# Shaping a minibinder against a DUF4440 protein

The target was a DUF4440 domain-containing protein from Comamonadaceae, possibly a single domain of a longer chain. Its binding site spanned helices, strands and loops, mixing hydrophobic side chains with charged ones.

Target sequence: MHKELVELRSGWYEAYIKGDVTRLATIEGPEFIVVGPHGVEEPSKRLNGISEAVKAGRWFPHGSQAVDESLSWQAISPDVVIAFGVGQIETPRGMGSTVKFTELWKRASINWQVVHLHYSELAP

Starting binder, 66 residues: NDEFGFFFFLPHILYKNYIRDLERRLAARGGDDSEESRELRRLLREAREDYRGAREFYEDWVRRNQ

Predicted structure:
Amino acid sequence: MHKELVELRSGWYEAYIKGDVTRLATIEGPEFIVVGPHGVEEPSKRLNGISEAVKAGRWFPHGSQAVDESLSWQAISPDVVIAFGVGQIETPRGMGSTVKFTELWKRASINWQVVHLHYSELAP
Amino acid sequence: NDEFGFFFFLPHILYKNYIRDLERRLAARGGDDSEESRELRRLLREAREDYRGAREFYEDWVRRNQ
């Protein structure tokens, strides 16, 4: 159900911005892969890197949040849904770059997990 | 253009856009010595220091995890 996914996805971005790696691990599937302008993120290193950045005070500043400018959903099957759109991160100092994204959400058993994120960014 | 790391939405990437905006605003003032221009220069210095620190942390992390 899309309402259920909207809430889960919102929690996923909140956990990412806060660097809450425990919660990220519950929402991201074991095969979760991120592909961006710089290549593929290694799944085994991603959460450790976030955790280290939080401990060093180098993660997102307080008051940051993810903002969608657009968000669309495409049901591929009862258990596979694509979310795509345009978004950015707001911070107390200003807005981040606008990104276009595609997320693949998959239901394993009774729970949804995100298993793939692809995004691109336009340099100003 | 600019490289992002292998995590998405790295904090130092956010400072890049903020810095670029400050640079554009300062350039539009033509090098005057107004109070507004001095504030922009202060903000720009601070943002550049934050960016460098965050970027150096990220680059060090990459080296340690290769």
């Amino acid at each position: 159900m899309h309402k259920e996914l909207v809430e889960l996805r919102s929690g996923w971005y909140e956990a990412y911005i806060k660097g809450d790696v425990t919660r990220l691990a519950t929402i991201e599937g074991p095969e979760f892969i991120v592909v961006g302008p710089h290549g593929v993120e290694e799944p085994s290193k991603r959460l450790n890197g976030i955790s280290e950045a939080v401990k060093a005070g180098r993660w997102f500043p307080h008051g940051s949040q993810a903002v969608d400018e657009s968000l669309s959903w495409q049901a591929i099957s009862p258990d596979v849904v694509i979310a795509f759109g345009v978004g950015q991160i707001e911070t107390p100092r200003g807005m981040g770059s606008t990104v276009k994204f595609t997320e693949l959400w998959k239901r394993a058993s009774i729970n949804w997990q995100v298993v793939h994120l692809h995004y691109s960014e336009l340099a100003p | 253009n600019d490289e992002f790391g292998f995590f998405f939405f790295l904090p130092h990437i956010l400072y890049k856009n903020y810095i670029r905006d400050l640079e554009r605003r300062l350039a539009a003032r033509g090098g005057d010595d107004s109070e507004e221009s001095r504030e922009l220069r202060r903000l720009l210095r601070e943002a550049r220091e934050d960016y460098r620190g965050a970027r150096e942390f990220y680059e060090d992390w990459v080296r340690r995890n290769q």

Each mutant was made from the current lead, the best design up to that point, and compared with it. All structures and binding outcomes were predictions, untested by experiment.

## The edge of the first helix

The first mutant combined I13M and R20M, and computed binding stayed about level. Binder residue 13 traded a glancing contact with target E121 for one with S97, while residue 20 let go of target P124. The starting design remained the lead.

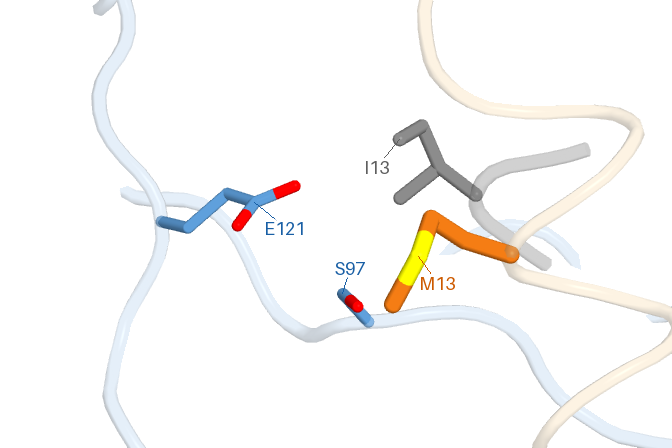
I13M near target S97 and E121, with the old side chain in gray, the new one in orange and target residues in blue. The close-ups each come from a single predicted structure, whose polar contacts are dashed; the discussion ignores those that don't recur across predictions.

R20E alone also left predicted binding essentially unchanged and was not kept. The charge was reversed and the contact with target P124 disappeared again, suggesting that it contributed little.

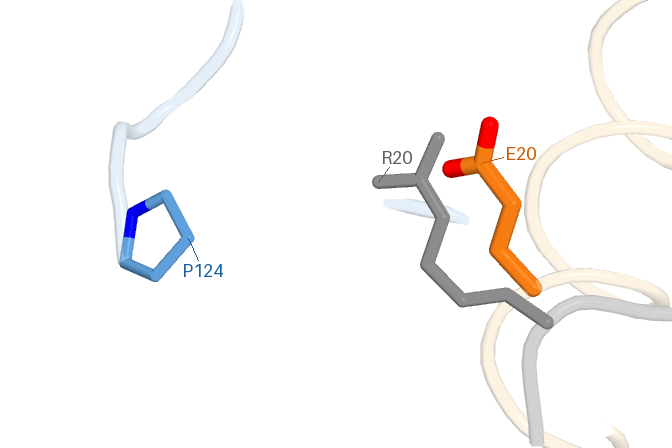
R20E beside target P124.

## The N-terminal loop

Together, E3N, F6G and L10S made no appreciable difference to computed binding, so the lead stood. The original residues had only grazed target H38, E41 and F60, respectively, and their replacements made little or no contact. Nearby, binder F9 gained a backbone hydrogen bond to target E41, while binder F8 exchanged target L117 and Y119 for G49.

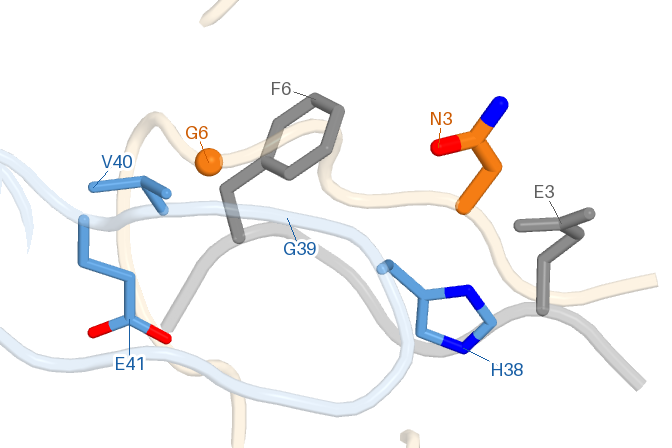
F6G and E3N with target H38, G39, V40 and E41.

## The helix face toward target T91

L14V brought a predicted gain and became the current lead. On the binder's first helix, valine kept leucine's packing against target I89, T91 and G96 but gave up F60. The shorter side chain may have fitted more comfortably against the strands, though the contacts alone did not explain the gain.

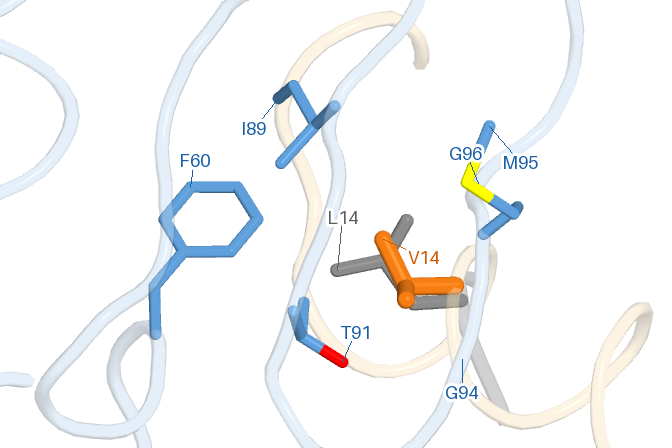
L14V among target F60, I89, T91 and G96.

With Y18D, one helical turn along, computed binding went up again, and the replacement was kept. Tyrosine had rested against target R93 and G94. Aspartate formed a salt bridge with R93 and both packed against and hydrogen-bonded to target T91, probably making better use of these polar groups. Binder Y15 also picked up a hydrogen bond to the backbone of target W59.

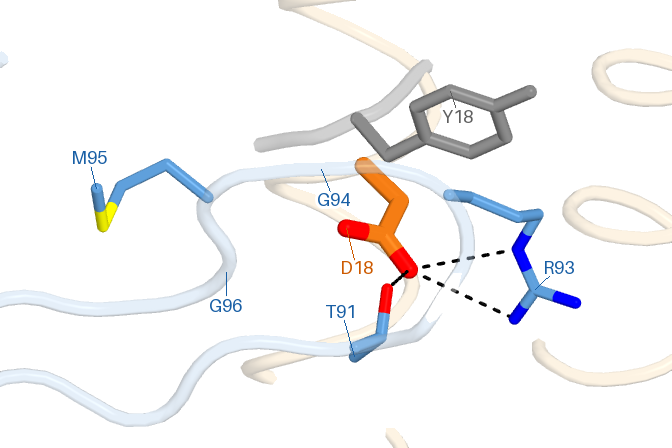
Y18D with target T91, R93 and G94.

Pairing F6G with D18M produced a large predicted gain, and both entered the lead. Methionine gave up the salt bridge but lay against target P61, T91 and R93, and its backbone hydrogen-bonded to that of target M95. In the binder's loop, glycine shed the packing that F6 had by then made on target G49 and W59.

The binder shifted as well, bringing its L10 onto target F60 and I89. A flexible hydrophobic side chain and a less bulky loop may have allowed a closer fit, but this mutant could not separate their contributions.

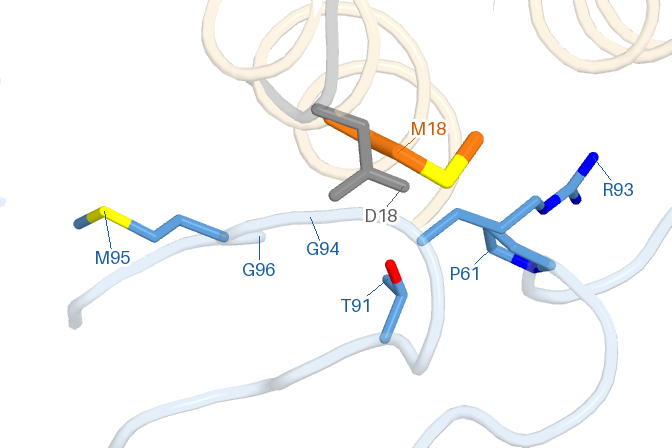
D18M with target P61, T91, R93 and M95.

## Along the first helix and the loop before it

F7M, F9Y and D21N sent computed binding sharply down and were discarded. Binder F7 had covered target E41, K45, R46 and G49, whereas methionine only brushed E41. Tyrosine lost F9's hold on target P37, H38 and Y119, and asparagine lost D21's hydrogen bond to the target M95 backbone. The whole binder also moved, so no single replacement could take the blame.

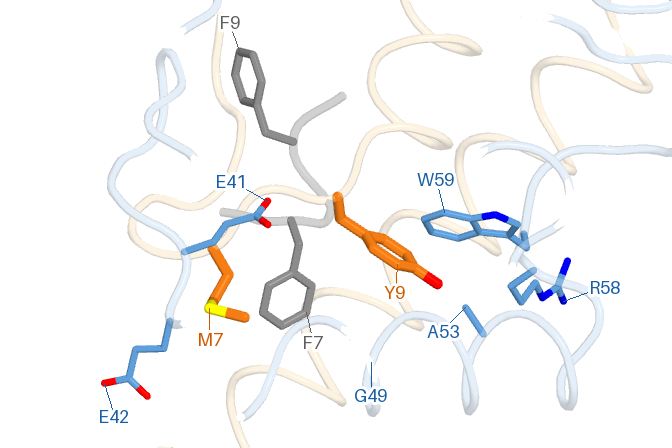
F7M and F9Y with target E41, G49, A53 and W59, the old binder overlaid on the new pose.

D21E by itself caused a large predicted loss, leaving the lead unchanged. Aspartate had nestled against target G94 and M95 and hydrogen-bonded to the M95 backbone, while glutamate found no lasting partner. Since the charge was the same, the extra methylene probably put the carboxylate out of position.

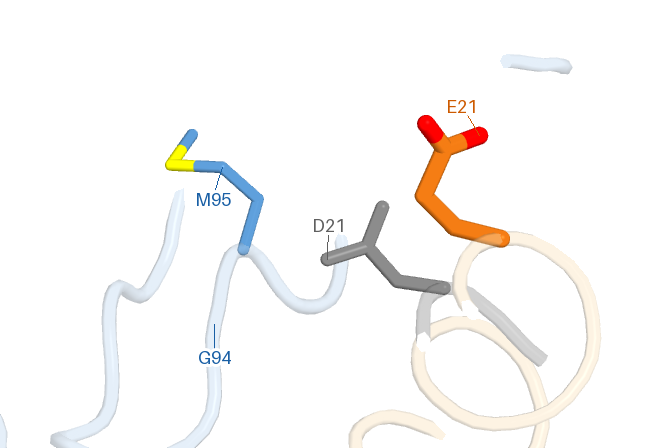
D21E beside target G94 and M95.

Computed binding rose with N1S, F7M and I13L, and this mutant became the current lead. Binder residue 1 made no stable contact in either form. This time M7 lay along target E41, K45 and R46 and made a backbone hydrogen bond to E41. Binder L13 reached target S97 as well as E121, and binder N17 regained a hydrogen bond to S97. F7M had now appeared in both a predicted loss and a predicted gain, so its own effect remained uncertain.

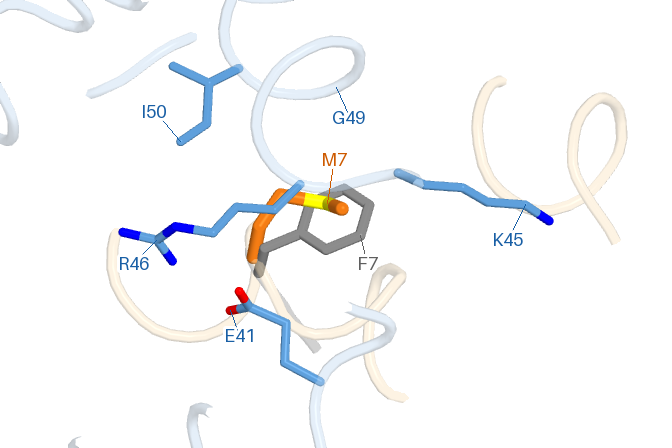
F7M with target E41, K45, R46 and G49.

The combination of E3L and D21M gave a steep predicted loss and was dropped. Binder E3 had only skimmed target H38, so leucine had little contact to lose. Methionine, however, could not reproduce D21's hydrogen bond to target M95 and merely grazed R93. Although not isolated here, the change at position 21 fitted the lesson of D21E.

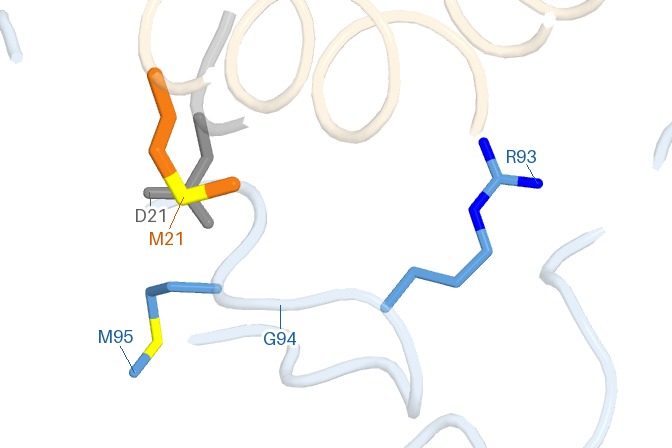
D21M near target R93, G94 and M95.

## Around target R93 and S97

When P11F, N17Y and L43E came together, computed binding fell a long way, and none was retained. Binder F11 added target R58 to proline's contacts with W59 and F60. Y17 exchanged asparagine's hydrogen bonds to target G96 and S97 for one to E121. On the binder's second helix, E43 turned packing against target R93 into a salt bridge.

Meanwhile, binder L10 lost target F60 and binder L13 lost target S97. The bulkier rings may have disturbed their neighbours, but the cause could not be pinned down.

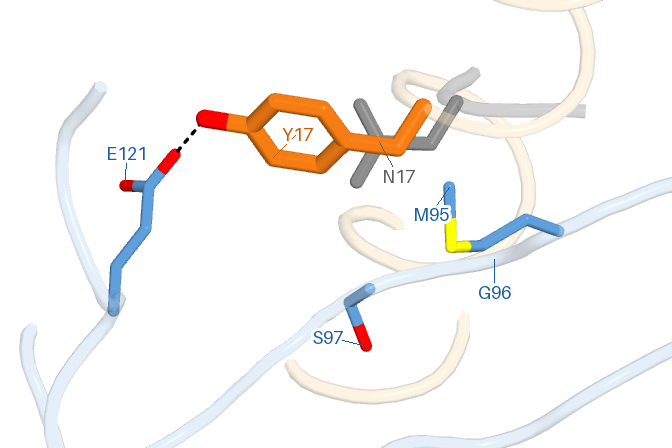
N17Y with target G96, S97 and E121.

R25M led to a predicted loss and was set aside. Arginine, farther along the first helix, had hydrogen-bonded to the backbone of target R93. Methionine had no side-chain donor and made no persistent contact, which suggested that the bond helped anchor the helix. Binder M7 also lost its grip on target E41.

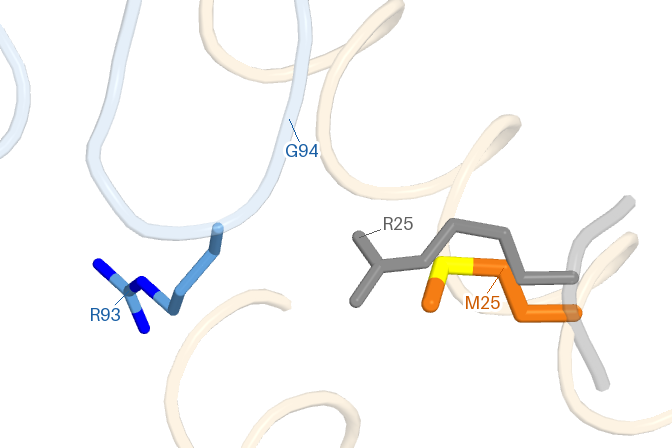
R25M beside target R93 and G94.

## The core of the interface

L10F with N65D lowered computed binding, so the current lead stayed. Phenylalanine kept leucine's contacts with target F60, I89 and Y119 and added Y16 and V99. Near the binder's C-terminus, aspartate swapped a backbone hydrogen bond to target K45 for packing and a salt bridge. Both changes looked reasonable, and the contacts did not account for the loss.

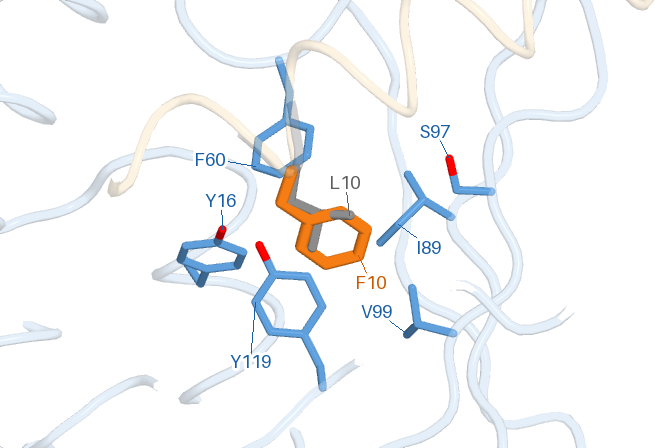
L10F among target Y16, F60, I89, V99 and Y119.

M18Y restored the starting residue at that position, and computed binding dropped sharply. Tyrosine held on to target R93 but lost P61, T91 and the backbone hydrogen bond with M95, and the binder shifted. A rigid ring apparently could not settle where the flexible methionine had. M18 stayed in the lead, now with direct evidence of its advantage over tyrosine.

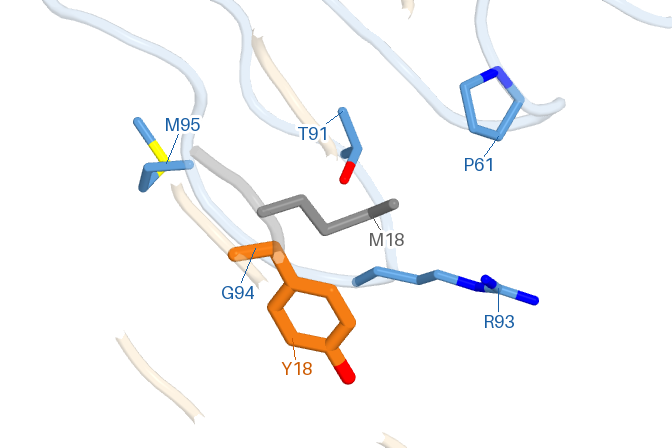
M18Y with target P61, T91, R93 and M95.

For N17T, the result was a predicted loss, and asparagine was retained. Threonine still packed against target G96 and hydrogen-bonded to S97, but the bond to the G96 backbone was gone. Asparagine's longer amide side chain seemed better able to bridge both residues. New backbone hydrogen bonds from binder L13 and V14 to target S97 evidently did not compensate.

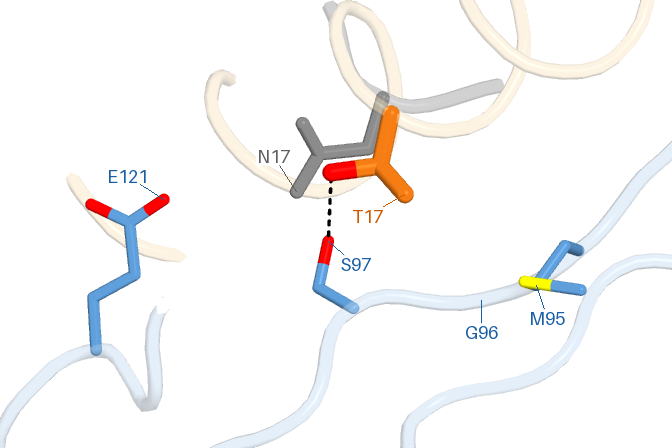
N17T with target M95, G96 and S97.

Computed binding went down with P11I, which was not carried forward. Isoleucine touched target W59 and F60 just as proline had, but binder L10 lost target F60 and binder V14 lost target P61. Proline's compact ring and constrained backbone may have shaped the start of the helix so that its neighbours could pack.

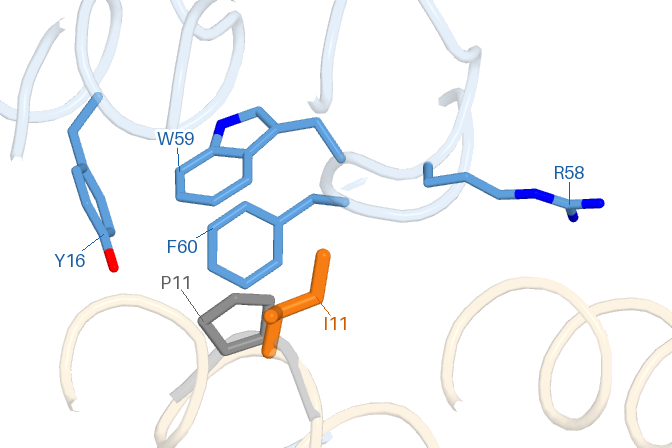
P11I near target Y16, R58, W59 and F60.

## The whole interface

The best design overall was the lead established by N1S, F7M and I13L, which also carried F6G, L14V and Y18M, the last reached by way of aspartate. Its computed binding was far above that of the start, and its interface was predicted with confidence.

Final binder: SDEFGGMFFLPHLVYKNMIRDLERRLAARGGDDSEESRELRRLLREAREDYRGAREFYEDWVRRNQ

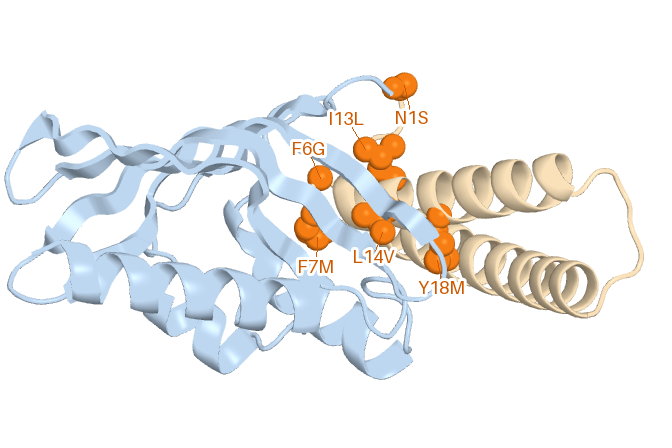
The final complex, with the target in pale blue, the binder in pale orange and side chains that differ from the start as orange spheres.

The predictions favored a hydrophobic face on the binder's first helix. Binder F8 and F9 covered target W59 and the P37 and Y119 region, respectively, while binder L10, P11, V14 and Y15 gathered around target F60. Compact residues suited positions 11 and 14, and flexible methionine suited position 18. Binder M7 and L13 flanked this core, although their separate effects were unresolved.

Along the target's backbone from R93 to G96, the models favored polar side chains with the appropriate reach: asparagine at binder position 17, aspartate at 21 and arginine at 25. The largely untested second helix supplied aromatic packing through F57 and W61, plus salt bridges from D50 to target R93 and from R64 to target E52.

The predictions argued against lengthening binder D21, placing tyrosine at 18, replacing P11, or giving up the hydrogen bonds of N17 and R25. Extra contacts from larger rings or new salt bridges were no guarantee of better computed binding.